Q: The target is an MmcQ-like protein: MVNQTVTKRIKHFQDFGNSLAHAKAYFRDDWKIIYFDLSGKMFGLLSPTASETSIITLKGDPESNVALREIYSDITAGYYANKKHWNTIKLSTSELSDQEIEKMITHSYKLVYENLPLYVRKAFAASD

The starting nanobody is: EVQLVESGGGLVQAGGSLRLSCVASGINASIKHMAWYRQPPGNERDWVATIYGSSGYYADSVKGRFTVSRDNAKNTLYLQMNSLEPEDTATYYCWDIMRDIWGQGTLVTVSS

Predicted structure:
Amino acid sequence: MVNQTVTKRIKHFQDFGNSLAHAKAYFRDDWKIIYFDLSGKMFGLLSPTASETSIITLKGDPESNVALREIYSDITAGYYANKKHWNTIKLSTSELSDQEIEKMITHSYKLVYENLPLYVRKAFAASD
Amino acid sequence: EVQLVESGGGLVQAGGSLRLSCVASGINASIKHMAWYRQPPGNERDWVATIYGSSGYYADSVKGRFTVSRDNAKNTLYLQMNSLEPEDTATYYCWDIMRDIWGQGTLVTVSS
Repeated sequence: MVNQTVTKRIKHFQDFGNSLAHAKAYFRDDWKIIYFDLSGKMFGLLSPTASETSIITLKGDPESNVALREIYSDITAGYYANKKHWNTIKLSTSELSDQEIEKMITHSYKLVYENLPLYVRKAFAASD
Repeated sequence: EVQLVESGGGLVQAGGSLRLSCVASGINASIKHMAWYRQPPGNERDWVATIYGSSGYYADSVKGRFTVSRDNAKNTLYLQMNSLEPEDTATYYCWDIMRDIWGQGTLVTVSS
């Protein structure tokens, strides 16, 4: 039961991440993780296989990240990244819906997008 | 401020088709990066499809049956729904991803 839910979420969130403009979500063999990539910058990390320890790690605002960890027991500080800017979400969570996680993926994407060099952001807007 | 209004919902029999519209209005109402979500009765909103440029992306449950598209001249987002199933019954919402605004929704009911 838990592994089936997590298996579906891994594919679903990878597909969702791939649907964001100019983004790709792909397995990085060197990191052994699904990497959410925007113009060479990370906006998320997603476990590639289903288990009780499967996670998604996303960028957020430091104050919001702290508040989320206080509200949700399934959210902890990010392992591989600056703990202030990154939260890790347990994929087996029943506390958060898929929509709530998708909003967090999108917010992470927006934070990274807003920090891209201006010429990159202008090129993206022009191709849009 | 941009406002989104969905339309085209209604009652349809299983196997049927329906086309939803989402019209963006207001100052600077051009649409770029849009998604469709749906909320089945008593459930959470589920991602259905995203469009950016001419490329559509779909949740597994609707792949091959639904097509997202847009008409930039009309500031209108579309969702073509074919081979409808009772499980597609939901209120359908459009979402402007970058502006973070939602429409009010349009109800689709698929009867067996």

A: Every structure and outcome here is a computed prediction, with no binding measurements behind it.

Q: Numbering each chain sequentially, what does changing the binder's Tyr57 to Gly in CDR2 do?

A: The mutant ranks better than the start and becomes the baseline. Tyrosine lies against target Asn18 and Ser19, whereas glycine only grazes Ser19, and binder Tyr52 loses a hydrogen bond to target His22. These losses don't explain the gain; glycine may simply give the loop room to settle.

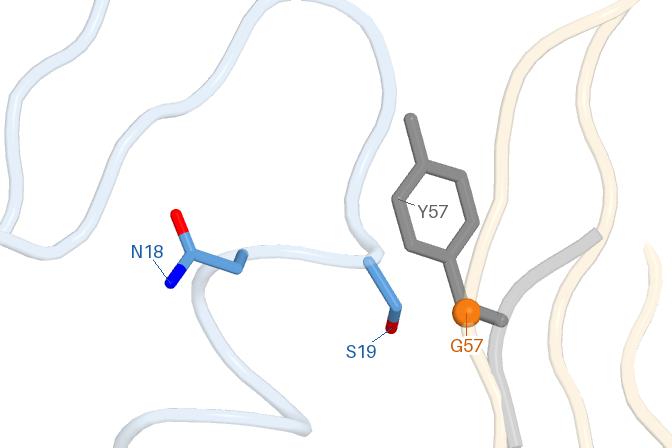
Tyr57 to Gly beside target Asn18 and Ser19, with the old side chain gray, the new orange and target residues blue. These views use one predicted model apiece and draw its polar contacts as dashes; a bond that most other predictions lack is treated as absent in the text.

Q: What about Tyr52 to Glu, in the same loop?

A: It scores below the baseline. The ring rests on target Ala21, His22 and Asp128 and hydrogen-bonds to that aspartate. Glutamate keeps only the Ala21 contact, and its negative charge probably sits poorly near Asp128.

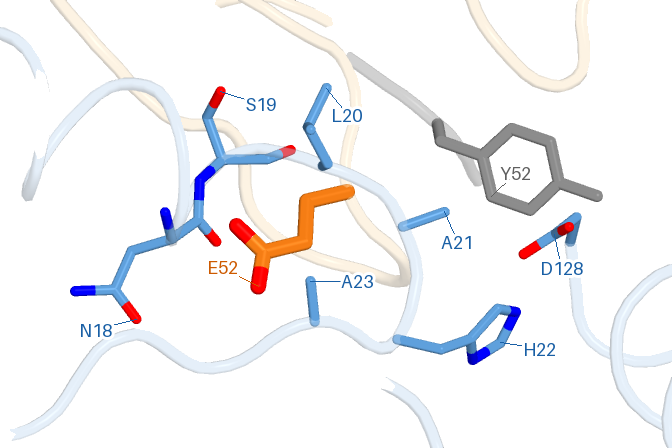
Tyr52 to Glu, with target Ala21, His22 and Asp128.

Q: And His33 to Tyr in CDR1, together with Ser55 to Lys in CDR2?

A: This pair ranks better, and both changes carry forward. Position 33 trades packing on target Leu20, Ala21 and Tyr109 for a hydrogen bond to Asp128. Where serine has no lasting partner, Lys55 runs along target Asn18 through Ala21 and hydrogen-bonds to the backbone of Asn18 and Ala23, as suits a long chain tipped with a donor. The backbone of binder Ser54 also bonds to target Asp128. This mutant alone cannot divide the credit.

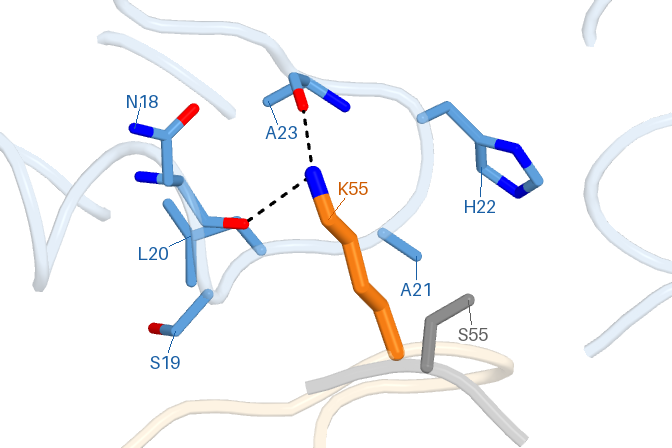
Ser55 to Lys, with target Asn18 through Ala23.

Q: How does Lys55 to Asn fare?

A: It ranks far worse. Asparagine keeps none of lysine's contacts, presumably because it is too short to reach the target backbone. Since binder Tyr33 is still present, the lysine appears to matter in its own right.

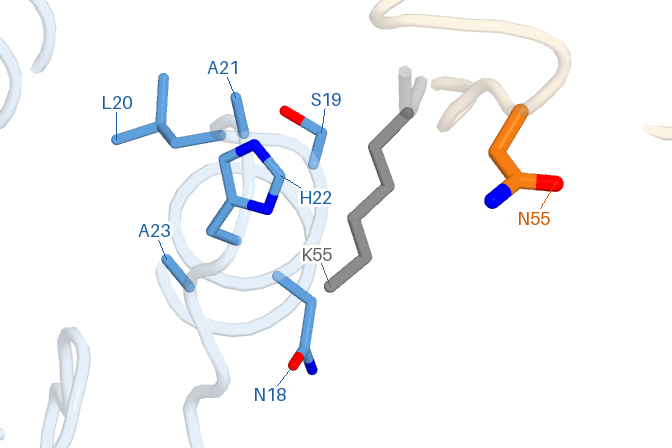
Lys55 to Asn, with target Asn18 through Ala23.

Q: What comes of Gly53 to Arg in CDR2?

A: The mutant scores far below the baseline. Glycine brushes target Ala21 and Asp128, and arginine, for all its length, only skims Tyr113 and Asp128. Binder Ser54 loses its bond to target Asp128, suggesting that the bulk disturbs the loop.

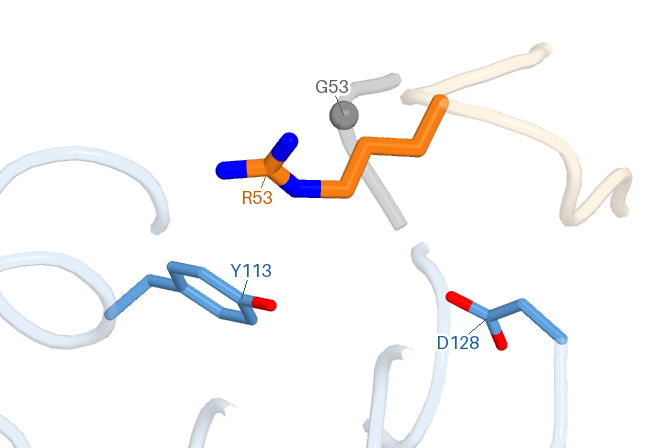
Gly53 to Arg near target Tyr113 and Asp128, with the old binder laid onto the new pose.

Q: And Gly57 to His?

A: That ranks worse. Histidine turns a faint contact with target Ser19 into packing, but the pose shifts, and binder Ser54 and Lys55 lose their bonds to target Asp128 and Asn18, respectively. Both rings tried here trail glycine, so space may matter more than contact.

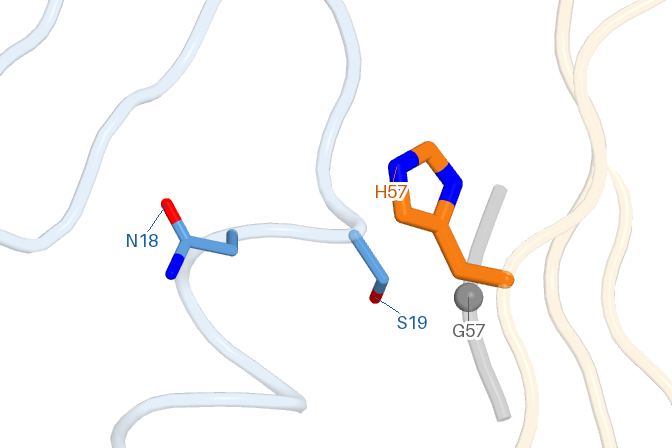
Gly57 to His beside target Asn18 and Ser19.

Q: What does Ser54 to Arg do in CDR2?

A: It scores below the baseline. The backbone bond to target Asp128 disappears, and arginine finds no stable partner despite that residue's opposite charge. Binder Lys55 also loses its bond to target Asn18.

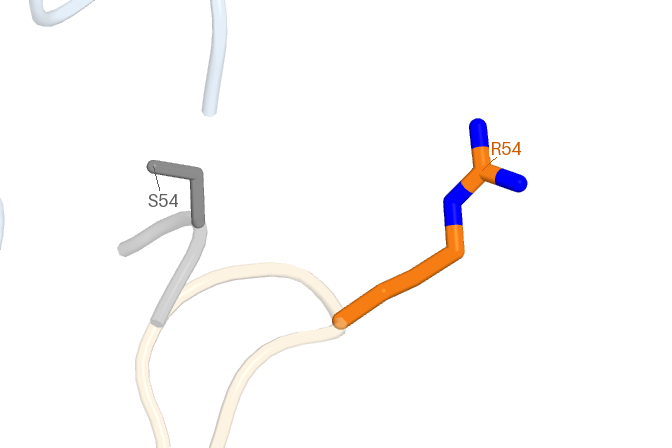
Ser54 to Arg, with the old binder laid onto the new pose.

Q: How about Tyr58 to Glu in CDR2 with Asp100 to Gly in CDR3?

A: The mutant ranks about level with the baseline, which stays. Position 58 loses a slight contact with target Asp15, and position 100 gives up a salt bridge to target Lys103, merely grazing Asp61 instead. The binder sits differently, so the tie says little about that bridge's worth.

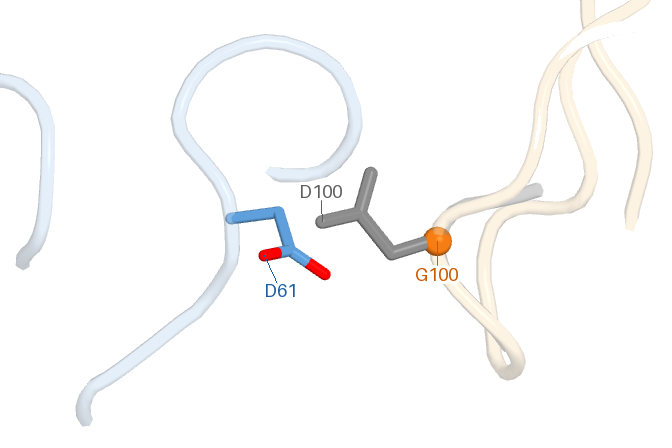
Asp100 to Gly near target Asp61, with the old binder laid onto the new pose.

Q: And Ser54 to Phe?

A: It ranks far worse. The bond to target Asp128 goes, the ring finds nothing steady to rest on, and binder Lys55 comes away from target Asn18 and Leu20. With arginine also trailing serine, this spot seems to need a small residue.

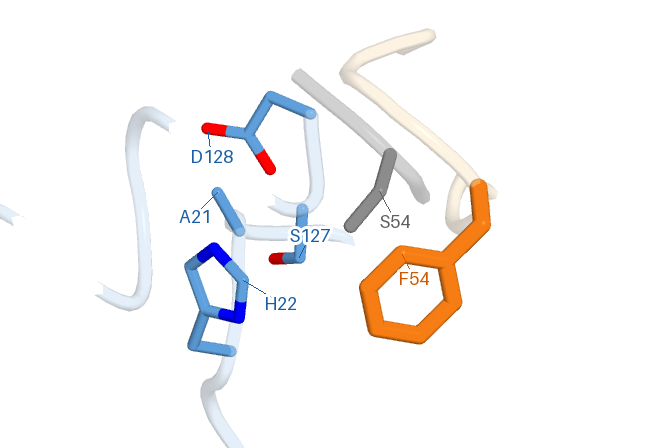
Ser54 to Phe, with target Ala21, His22, Ser127 and Asp128.

Q: What happens with Ile97 to Ser in CDR3?

A: This one scores below the baseline. Isoleucine sits against target Thr106, which serine hardly reaches. The likely cost is lost nonpolar packing on that helix.

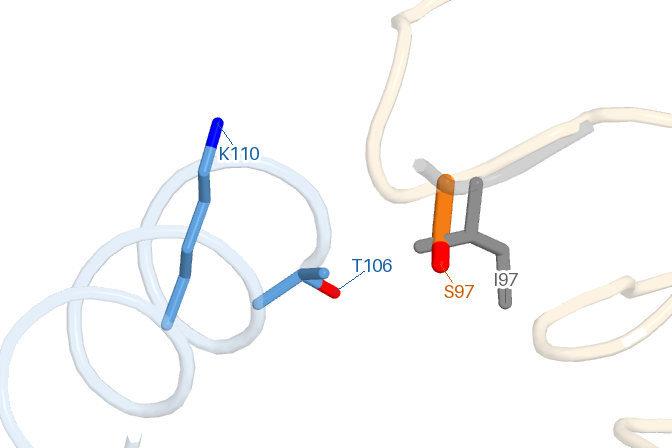
Ile97 to Ser, with target Thr106 and Lys110.

Q: What about Lys55 to Ser, plus Met98 to Leu in CDR3?

A: Together they rank far worse. In the baseline, Lys55 holds the target backbone and Met98 leans on target Lys110. The mutant cannot be placed reliably, so its contacts are unknown. Losing lysine is a plausible cause, but the leucine is never tested alone.

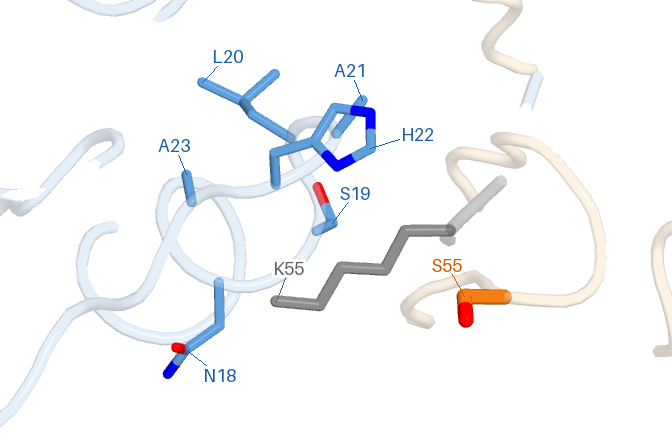
Lys55 to Ser, with target Asn18 through Ala23.

Q: And Thr50 to Leu with Lys55 to Gln, both in CDR2?

A: The pair scores far below the baseline. Leucine adds packing on target Phe16 but cannot make threonine's hydrogen bond to Ser19. Glutamine still touches target Leu20 and Ala21, without lysine's backbone bonds. Either loss could be responsible.

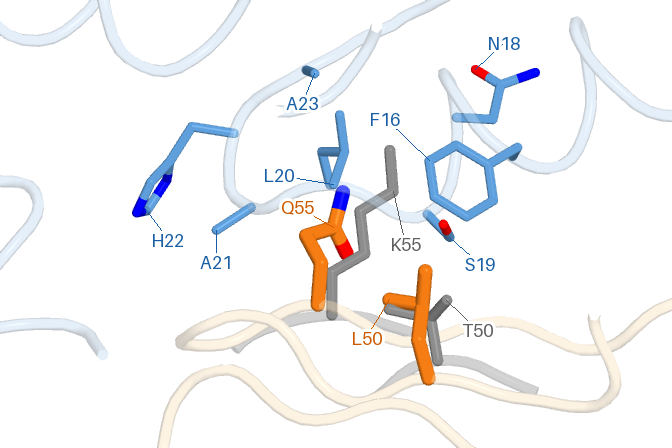
Thr50 to Leu and Lys55 to Gln, with target Phe16 and Asn18 through Ala23.

Q: How do Gly56 to Leu and Gly57 to Asn fare together?

A: They rank far worse. Both CDR2 glycines lightly touch target Ser19, and the mutant has no dependable pose to compare. Side chains here may crowd the target or strain the loop, though the two changes cannot be separated.

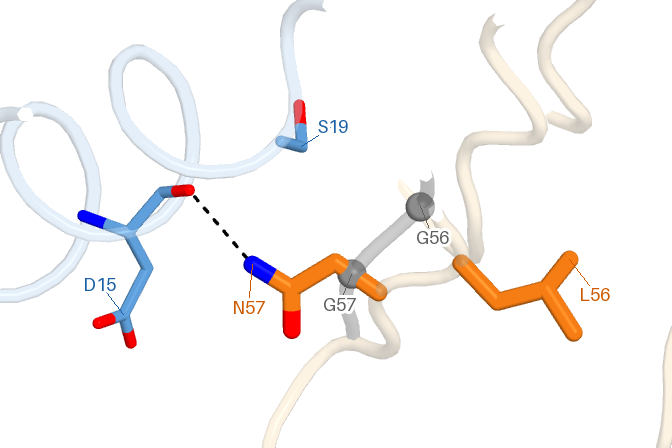
Gly56 to Leu and Gly57 to Asn, with target Asp15 and Ser19.

Q: What about Ile97 to Trp?

A: It scores above the baseline and is kept. Isoleucine meets only target Thr106, while tryptophan also reaches Tyr109 on the helix and Leu20 and Ala21 in a loop. Binder Tyr52 leaves target Leu20 and Tyr109 and bonds to the His22 backbone. The order of serine, isoleucine and tryptophan suggests that covering this largely nonpolar patch pays.

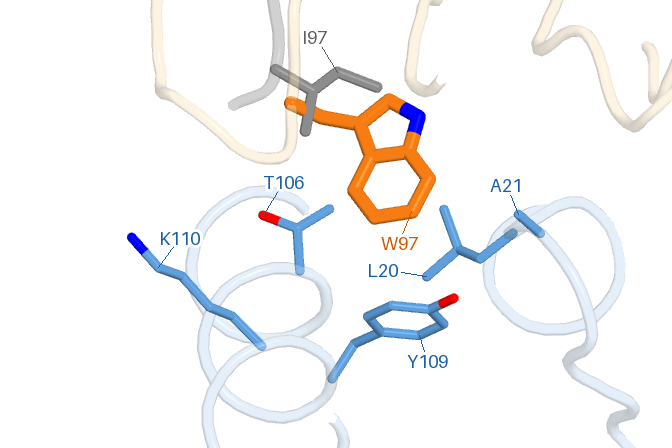
Ile97 to Trp, with target Leu20, Ala21, Thr106 and Tyr109.

Q: And Tyr33 to Gln?

A: It ranks about the same, so tyrosine stays. Packing on target Ala21 gives way to a hydrogen bond with Asp128, while binder Tyr52 loses its bond to target His22. The gains and losses may roughly cancel.

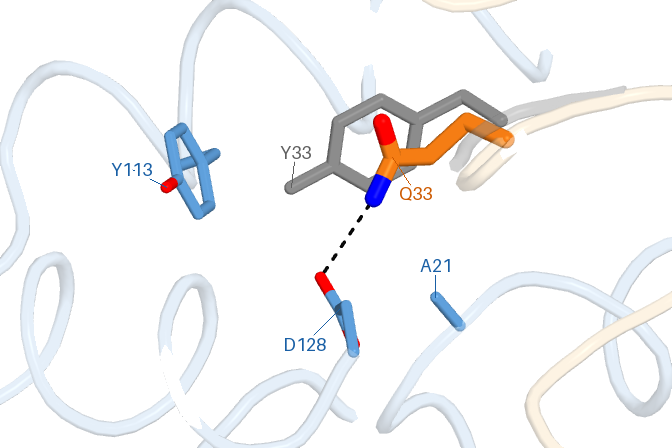
Tyr33 to Gln, with target Ala21, Tyr113 and Asp128.

Q: What of Thr50 to Ile with Asp100 to Arg?

A: The mutant ranks far worse. The hydrogen bond to target Ser19 and the salt bridge to Lys103 vanish, and the binder adopts another pose. There, isoleucine meets target Ile71, while arginine pairs with target Asp61 and Glu114 and lies against His107 and Leu111. Removing a hydroxyl or reversing a charge could each unseat the original pose.

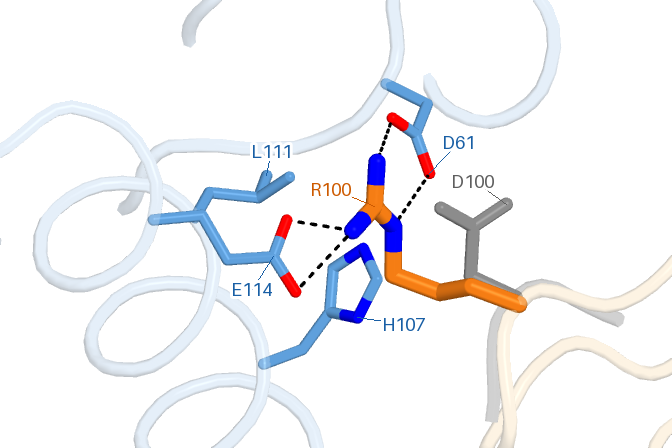
Asp100 to Arg, with target Asp61, His107, Leu111 and Glu114 and the old binder laid onto the new pose.

Q: Which design ranks best overall?

A: The one combining His33 to Tyr, Ser55 to Lys, Tyr57 to Gly and Ile97 to Trp. It ranks far better than the start, and its interface is predicted with confidence.

Its sequence is: EVQLVESGGGLVQAGGSLRLSCVASGINASIKYMAWYRQPPGNERDWVATIYGSKGGYADSVKGRFTVSRDNAKNTLYLQMNSLEPEDTATYYCWDWMRDIWGQGTLVTVSS

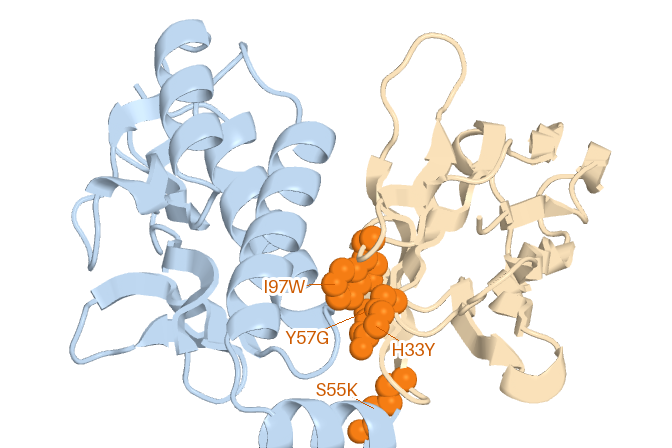
The final complex, with the target pale blue, the binder pale orange and the changed side chains as orange spheres.

Q: What does this target want from a binder?

A: The predictions favor a large aromatic at binder position 97, spanning target Leu20, Ala21, Thr106 and Tyr109, and tyrosine at 52 against target Ala21 and His22. They also favor lysine at 55: every mutant replacing it ranks far worse, although its earlier backbone bonds are not among the final design's steady contacts.

Binder Thr50 offers a hydroxyl to target Ser19, and binder Asp100 an acid to target Lys103, though neither is changed alone. The framework adds untested support, with Trp47 on target His12, Asp15 and Phe16, and Tyr37 on target Gln99 and Glu102. Binder position 33 accepts tyrosine or glutamine.

The predictions also favor keeping CDR2 compact, with Gly53, Ser54, Gly57 and possibly Gly56. They disfavor bulk at those positions, glutamate at 52, shorter side chains at 55 and a small polar residue at 97.